The target is a DUF4296 domain-containing protein from Bacteroidota, possibly just one domain of it, and the binder is a nanobody.

Target sequence: MKKALVVGLVLLSVVSCNKETPVEKSISNYVQTSFKDPSSYEKISIAVLDTVTVAKKIKTYEDRGVSHEQFDNEPKDKFLYYTISHKYRANNSFGALMIYDDIVSMDKDLKITGSHSVDE

Starting nanobody: QVQLVEYGGGSVQAGGYLRLSCVASGSTSSIYETGWYRQAPGKERELVASITSNGRTGYADSVKGRFTISRDNAKNTVYLQMNSLKPEDTAVYYCAAPLSEDLDQVYWGQGTQVTVSS

Modelled complex:
């Protein structure tokens, strides 16, 4: 049931109030392996924003008037990905410490599949 | 070689808005990140916003939530939308791009004046 899955993820986050959650660990590993200057990284916040399902993607496509045939044979409650708020400071290419506000996508195994700035 | 030219500076009242443009020409495919610096009289230049070639945006604390950086790749142009302007935002604004990932050298525009009166 979707509530049990969502509650399970939320409970993991709450239980780990003084510990790094699995989502936070995935982001931390990504910072260490993919940022130009990982030592400059300062977390501000990490939060799960949404759990995206087939039903939500179908509605998005319908709202845009676009075909959703790729989802017609999929269960409507099938999980697709999480969206995560990731706010942080890090050095940019100028060597300046900047504030970033990113939306990160993660699959069911918490692998990062994409990111973009909220301003996009 | 890359040239950067700023447009859109001017005078506005506090609470107003301006939009700056930075037009790049030359070997622009080598630009990894473009930034907006500002320098007020008697102060050091400070980076207020930057955008990467793939669209990732960063801001200084002093402008976060008021300024928005964006780009139009077809026009080789980076924009700075400045809202809720304060007298403290008065400065010469410069567009900048590093020559390489190592940030050894930076291309600079000539600057455009922004004046915010109370």
């Amino acid at each position: 049931m979707k509530k049990a899955l969502v509650v399970g993820l939320v409970l993991l986050s709450v239980v780990s109030c003084n510990k790094e959650t699995p989502v936070e660990k995935s982001i931390s590993n990504y910072v260490q392996t993919s940022f130009k200057d990982p030592s400059s990284y300062e977390k501000i916040s990490i939060a799960v924003l949404d759990t995206v399902t087939v039903a939500k993607k179908i509605k998005t496509y319908e709202d845009r008037g676009v075909s959703h045939e790729q989802f017609d044979n999929e269960p409507k409650d099938k999980f697709l990905y999480y969206t995560i708020s990731h706010k942080y400071r890090a050095n940019n290419s100028f060597g300046a410490l900047m504030i970033y506000d990113d939306i990160v996508s993660m699959d069911k195994d918490l692998k990062i599949t994409g990111s973009h700035s909220v301003d996009e | 070689q890359v040239q950067l030219v700023e447009y859109g500076g001017g005078s506005v009242q506090a609470g107003g808005y301006l939009r700056l443009s930075c037009v790049a020409s030359g070997s622009t495919s080598s630009i990894y990140e473009t930034g907006w610096y500002r320098q007020a009289p008697g102060k050091e230049r400070e980076l207020v916003a930057s955008i990467t070639s793939n669209g990732r945006t960063g801001y200084a604390d002093s402008v976060k939530g008021r300024f928005t950086i964006s780009r139009d790749n077809a026009k080789n142009t980076v924009y700075l939308q400045m809202n809720s302007l304060k007298p403290e935002d008065t400065a010469v604004y410069y567009c900048a791009a590093p020559l390489s990932e190592d940030l050894d050298q930076v291309y600079w525009g000539q600057g455009t004046q922004v004046t915010v009166s109370s």

The site lies along strands of the target that carry Tyr88, Arg89, Asn92, Met98 to Asp102 and Ser117. Loops add Ser93 and aromatic Phe94 in one place, and acidic Asp119 and Glu120 in another. Numbering runs sequentially along each chain, without an antibody scheme.

All structures and binding effects here are computed, not measured, and may be mistaken. Each candidate is made from, and compared with, the best design so far, called the template.

## Candidate 1: position 50

Ser50→Val, in CDR2, is predicted to weaken binding greatly. The template's serine hydrogen-bonds to target Asn92, whereas the candidate cannot be placed reliably on the target. Valine has no hydroxyl and adds branched bulk, either of which could be costly against a polar amide.

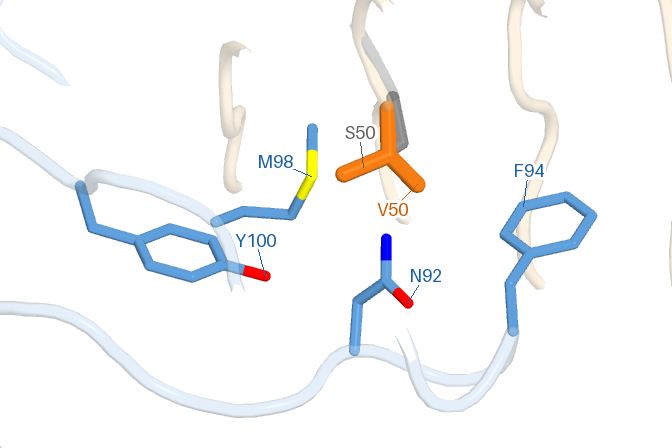
Ser50→Val laid onto the template's pose near target Asn92 and Phe94, with the old side chain gray, the new one orange and target residues blue. Here and below, any dashes link polar atoms that lie close in one sampled model; the text follows the consensus of the predictions, so the two can differ.

## Candidate 2: position 35

With Gly35→Ile in CDR1, predicted affinity falls sharply. Glycine only grazes target Phe94, and the isoleucine variant has no dependable pose. A hydrophobic group might seem a natural partner for the ring, but there is probably too little room.

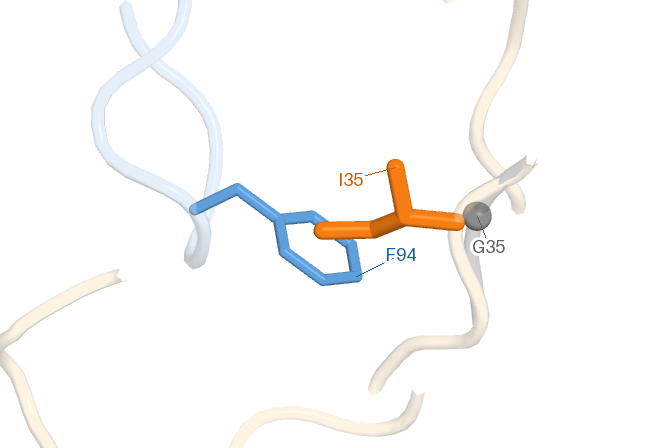
Gly35→Ile overlaid on the template's pose, beside target Phe94.

## Candidate 3: position 55

Gly55→Asp, in CDR2, gives a poorer predicted binder. The glycine lies at the fringe of target Ser117 and Glu120. The new pose is uncertain, but a carboxylate so near Glu120 would plausibly be repelled.

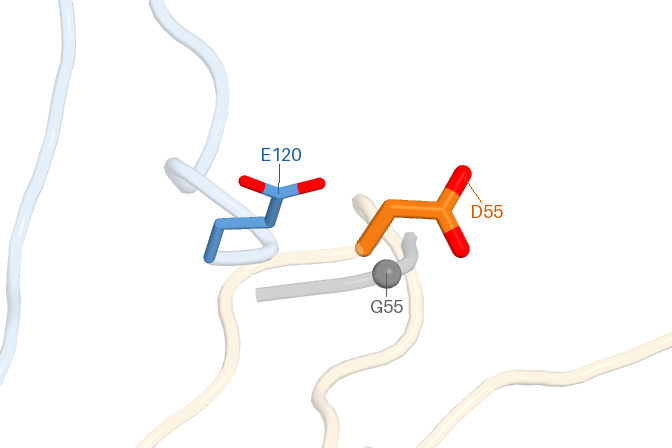
Gly55→Asp near target Glu120.

## Candidate 4: positions 55, 58 and 103

Combining Gly55→Asp, Gly58→Ala and Leu103→Phe makes the design far less likely to bind, by the model. In the template, Gly58 brushes target Met98, Ile99 and Tyr100, while Leu103 of CDR3 rests against target Phe94. No clear pose emerges. Asp55 is unfavorable alone, and the added bulk may compound the problem, though the other two edits cannot be judged separately.

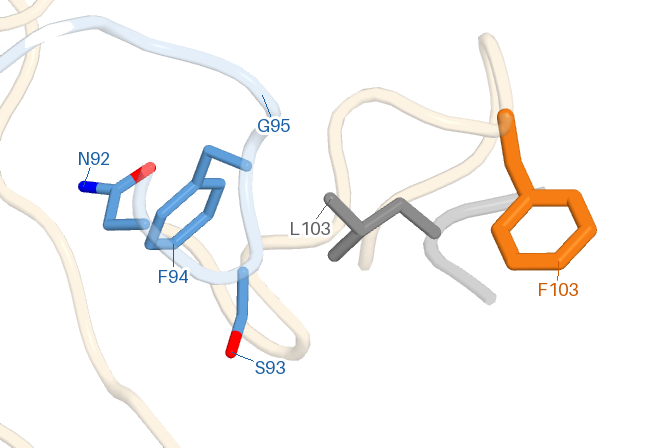
Leu103→Phe superimposed on the template's pose, by target Asn92 to Gly95.

## Candidate 5: position 57

Predicted affinity rises with Thr57→Lys in CDR2. Threonine hydrogen-bonds to target Ser117 and Asp119. Lysine keeps the backbone hydrogen bond to Ser117, lies against that residue and forms a salt bridge with Asp119. A long, positive side chain appears to suit this acidic loop, and the candidate becomes the template.

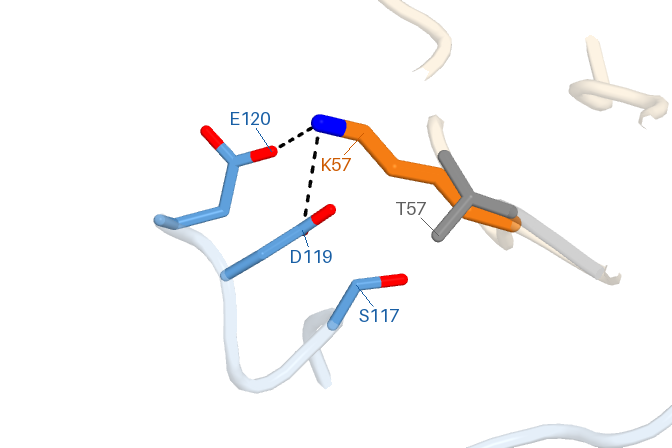
Thr57→Lys with target Ser117, Asp119 and Glu120.

## Candidate 6: position 32

Tyr32→His, in CDR1, leaves predicted affinity essentially unchanged. Tyrosine leans on target Lys36, while histidine finds no lasting partner, suggesting that the Lys36 contact contributes little. The template keeps its tyrosine.

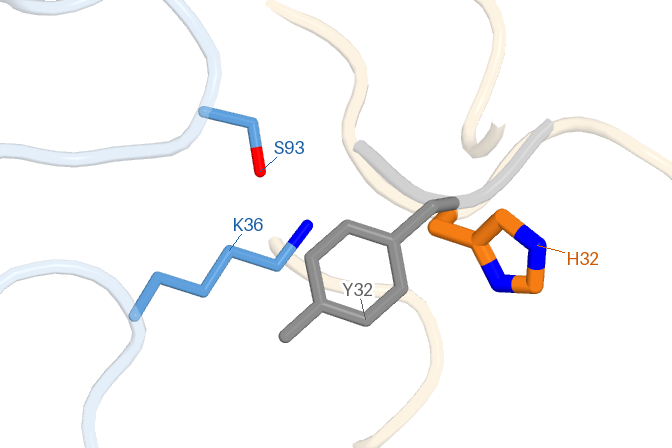
Tyr32→His near target Lys36 and Ser93.

## Candidate 7: position 55

Gly55→Lys is predicted to strengthen binding. Where glycine merely skims target Ser117, lysine makes a backbone hydrogen bond to it and lies along target Glu120. The binder's Lys57 also settles against target Asp119. Since aspartate here has the opposite effect, charge complementarity is a likely reason, although Lys55 makes no salt bridge of its own. The template now carries both lysines.

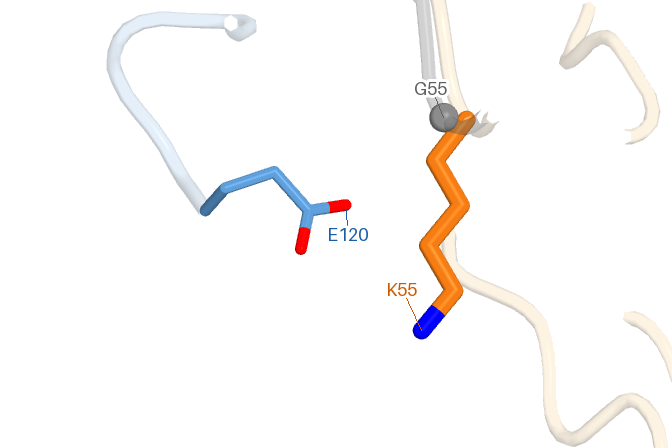
Gly55→Lys beside target Glu120.

## Candidate 8: position 57

Lys57→Tyr yields a much poorer predicted binder. In the current template, Lys57 forms salt bridges with both Asp119 and Glu120 of the target, and the tyrosine variant has no trustworthy pose. A neutral ring cannot replace those charge pairs, and may fit badly where a flexible chain lies comfortably.

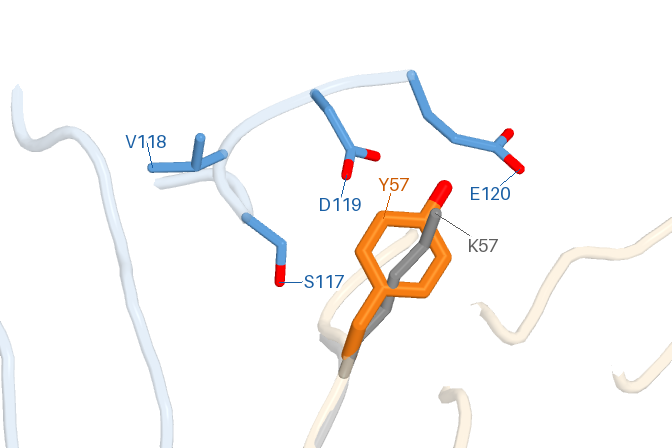
Lys57→Tyr with target Ser117 to Glu120.

## Candidate 9: positions 32, 98 and 106

The modelled interface improves when Tyr32→His is joined by Pro98→Leu and Val106→Ala in CDR3. His32 hydrogen-bonds to target Ser93, which Tyr32 hardly reaches in this template. Leu98 covers target Ser93 and Phe94, as proline does, and Ala106 gives up valine's faint contact with Phe94.

The new hydrogen bond may help, as may leucine's more adaptable shape. However, His32 alone makes no difference in an earlier template, and no single edit can take the credit. All three are carried forward.

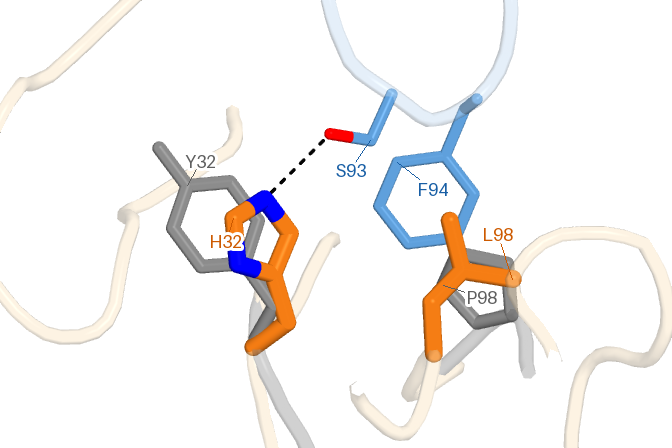
Pro98→Leu and Tyr32→His around target Ser93 and Phe94.

## Candidate 10: positions 32, 59 and 98

With His32→Thr, Tyr59→Ile and Leu98→Gln, the modelled interface deteriorates markedly. Thr32 loses the hydrogen bond to target Ser93, and Gln98 touches Phe94 but no longer Ser93. Ile59, in CDR2, retains the backbone pairing with target Ile99 and packs against it, but lacks tyrosine's hydrogen bond to Asp119.

Unedited binder residues suffer too: Glu33 stops packing against Ser93, Tyr37 leaves Phe94, and Lys64 loses its salt bridge to target Asp101. The interface seems to loosen broadly, and the blame cannot be apportioned.

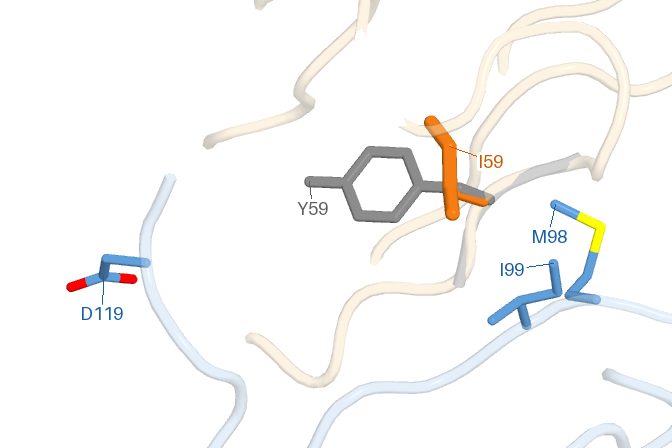
Tyr59→Ile among target Met98, Ile99 and Asp119.

## Candidate 11: position 57

After Lys57→Thr, which restores the starting residue, predicted affinity falls. Threonine hydrogen-bonds to target Ser117 and Asp119, but both salt bridges disappear, as does the backbone bond from binder Lys55 to Ser117. A new contact between binder Ser50 and target Phe94 evidently does not compensate. This reversal supports the value of positive charge at position 57.

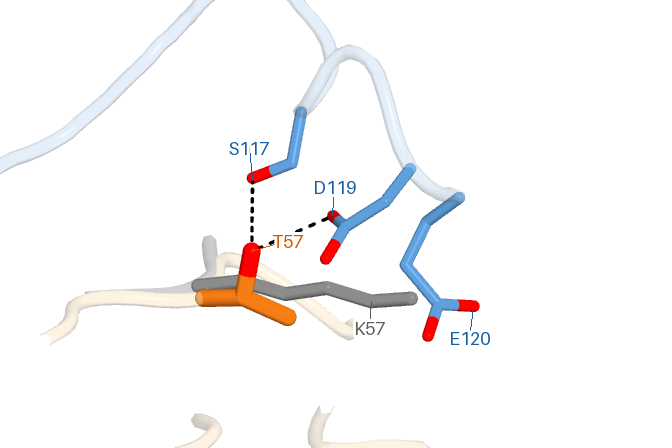
Lys57→Thr facing target Ser117, Asp119 and Glu120.

## Candidate 12: position 35

The Gly35→Pro candidate is much less likely to bind, by the model. Glycine's slight contact with target Phe94 gives way to an unresolved pose. Proline adds bulk, restricts the backbone and removes an amide hydrogen, so it may disturb the nanobody's own strand as well as crowd the site.

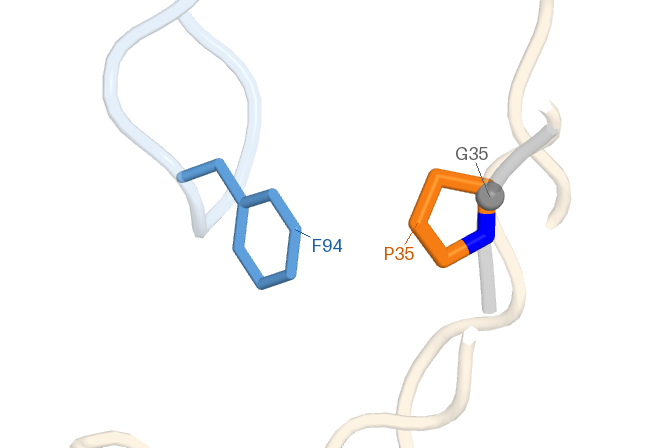
Gly35→Pro next to target Phe94.

## Candidate 13: position 33

Glu33→Trp, in CDR1, is predicted to weaken binding severely. Glutamate fits against target Asn92, Ser93 and Phe94, hydrogen-bonding to both the backbone and the side chain of Ser93. The model finds no convincing placement with tryptophan, whose large ring probably cannot reproduce either that fit or the paired bonds.

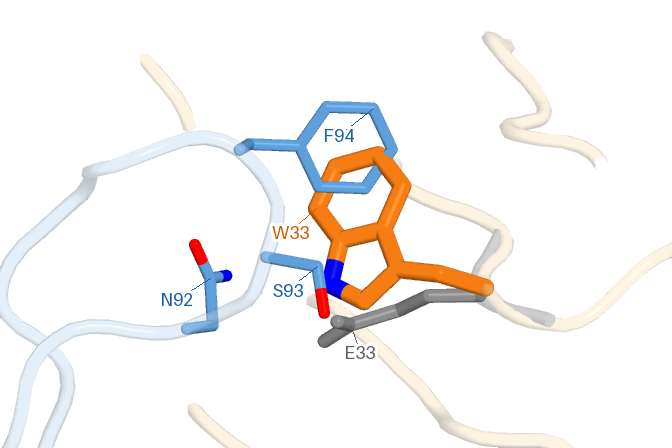
Glu33→Trp laid onto the template's pose at target Asn92, Ser93 and Phe94.

## Candidate 14: positions 33, 56 and 57

Predicted affinity falls steeply with Glu33→Asp, Arg56→Pro and Lys57→Tyr. The template's Arg56 hydrogen-bonds to target Tyr88 and lies against Tyr100, a role that proline could hardly fill, and the shorter Asp33 may fall short of target Ser93. The pose is too uncertain to check either idea. Tyr57 alone causes a large loss, so the result says little about its companions.

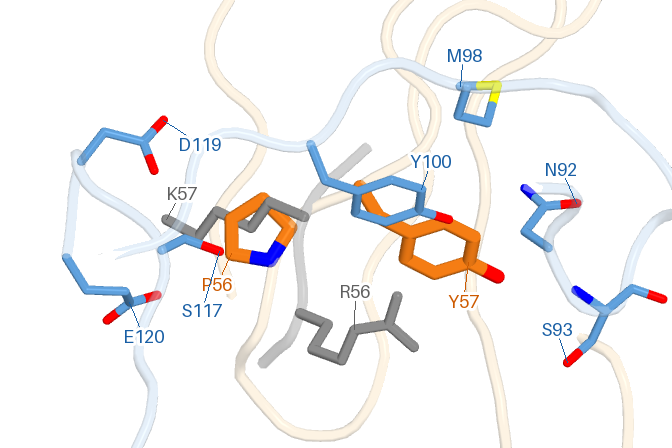
Lys57→Tyr and Arg56→Pro overlaid on the template's pose, with target residues including Tyr100, Ser117, Asp119 and Glu120.

## Candidate 15: positions 33, 57 and 59

Together, Glu33→Asp, Lys57→Asn and Tyr59→Thr make a far poorer predicted binder. No reliable pose is found. Each edit shortens a side chain that makes polar contacts with the target: Glu33 with Ser93, Lys57 with Asp119 and Glu120, and Tyr59 with Asp119. Lost reach and charge are plausible causes, but their shares are unknown.

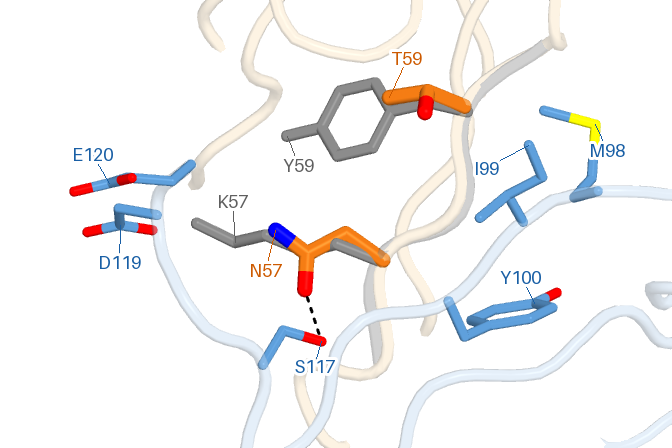
Lys57→Asn and Tyr59→Thr near target Met98 to Tyr100, Ser117, Asp119 and Glu120.

## Candidate 16: position 35

Gly35→Ser is predicted to weaken binding. Serine presses against target Phe94, which glycine only brushes, and binder Glu33 gains a hydrogen bond to target Asn92. These added contacts do not explain the loss. Because serine costs less than isoleucine or proline, the position may simply be too tight for a side chain.

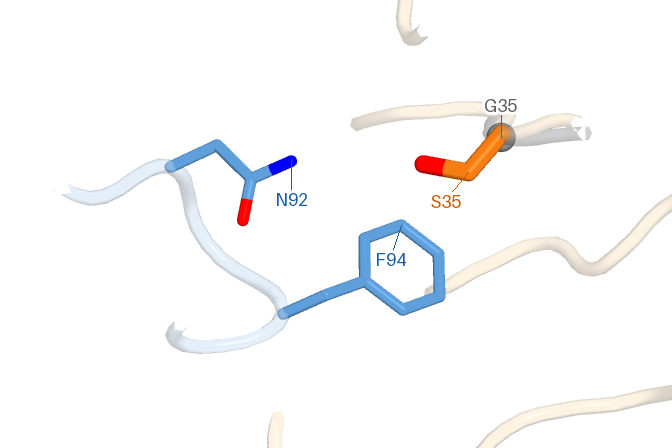
Gly35→Ser with target Asn92 and Phe94.

## The resulting design

The best design is candidate 9, which carries Tyr32→His, Gly55→Lys, Thr57→Lys, Pro98→Leu and Val106→Ala. It is a far better predicted binder than the starting nanobody, and its interface is modelled with confidence.

Final nanobody: QVQLVEYGGGSVQAGGYLRLSCVASGSTSSIHETGWYRQAPGKERELVASITSNKRKGYADSVKGRFTISRDNAKNTVYLQMNSLKPEDTAVYYCAALLSEDLDQAYWGQGTQVTVSS

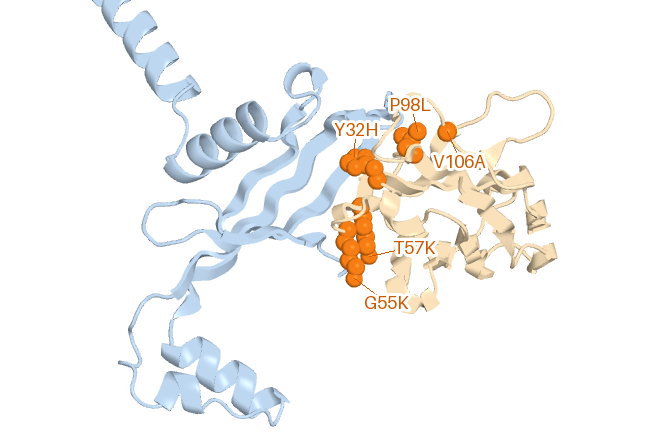
The whole final complex, with the target pale blue, the binder pale orange and side chains that differ from the start as orange spheres.

## What the target wants

At the target's Asp119 and Glu120, the predictions favor long, positive side chains. Lysines at binder positions 55 and 57 are the clearest individual gains, and both hold target Ser117 through their backbones.

Around target Phe94, the favored design places nonpolar surface from Tyr37, Leu47, Ala96 and Leu98, while Gly35 leaves room. The adjoining polar residues take hydrogen-bond partners: binder Glu33 and His32 for Ser93, and the small Ser50 for Asn92.

Along the target's strands, binder Arg56 meets Tyr88 and Tyr100, Tyr59 pairs with the Ile99 backbone while reaching Asp119, and framework Asp61 and Lys64 form salt bridges with Arg89 and Asp101. These contacts persist from the start, though none is tested alone.

The predictions argue against an acid at binder position 55, a neutral residue (especially tyrosine) at 57, valine at 50, tryptophan at 33, and every replacement tried for Gly35.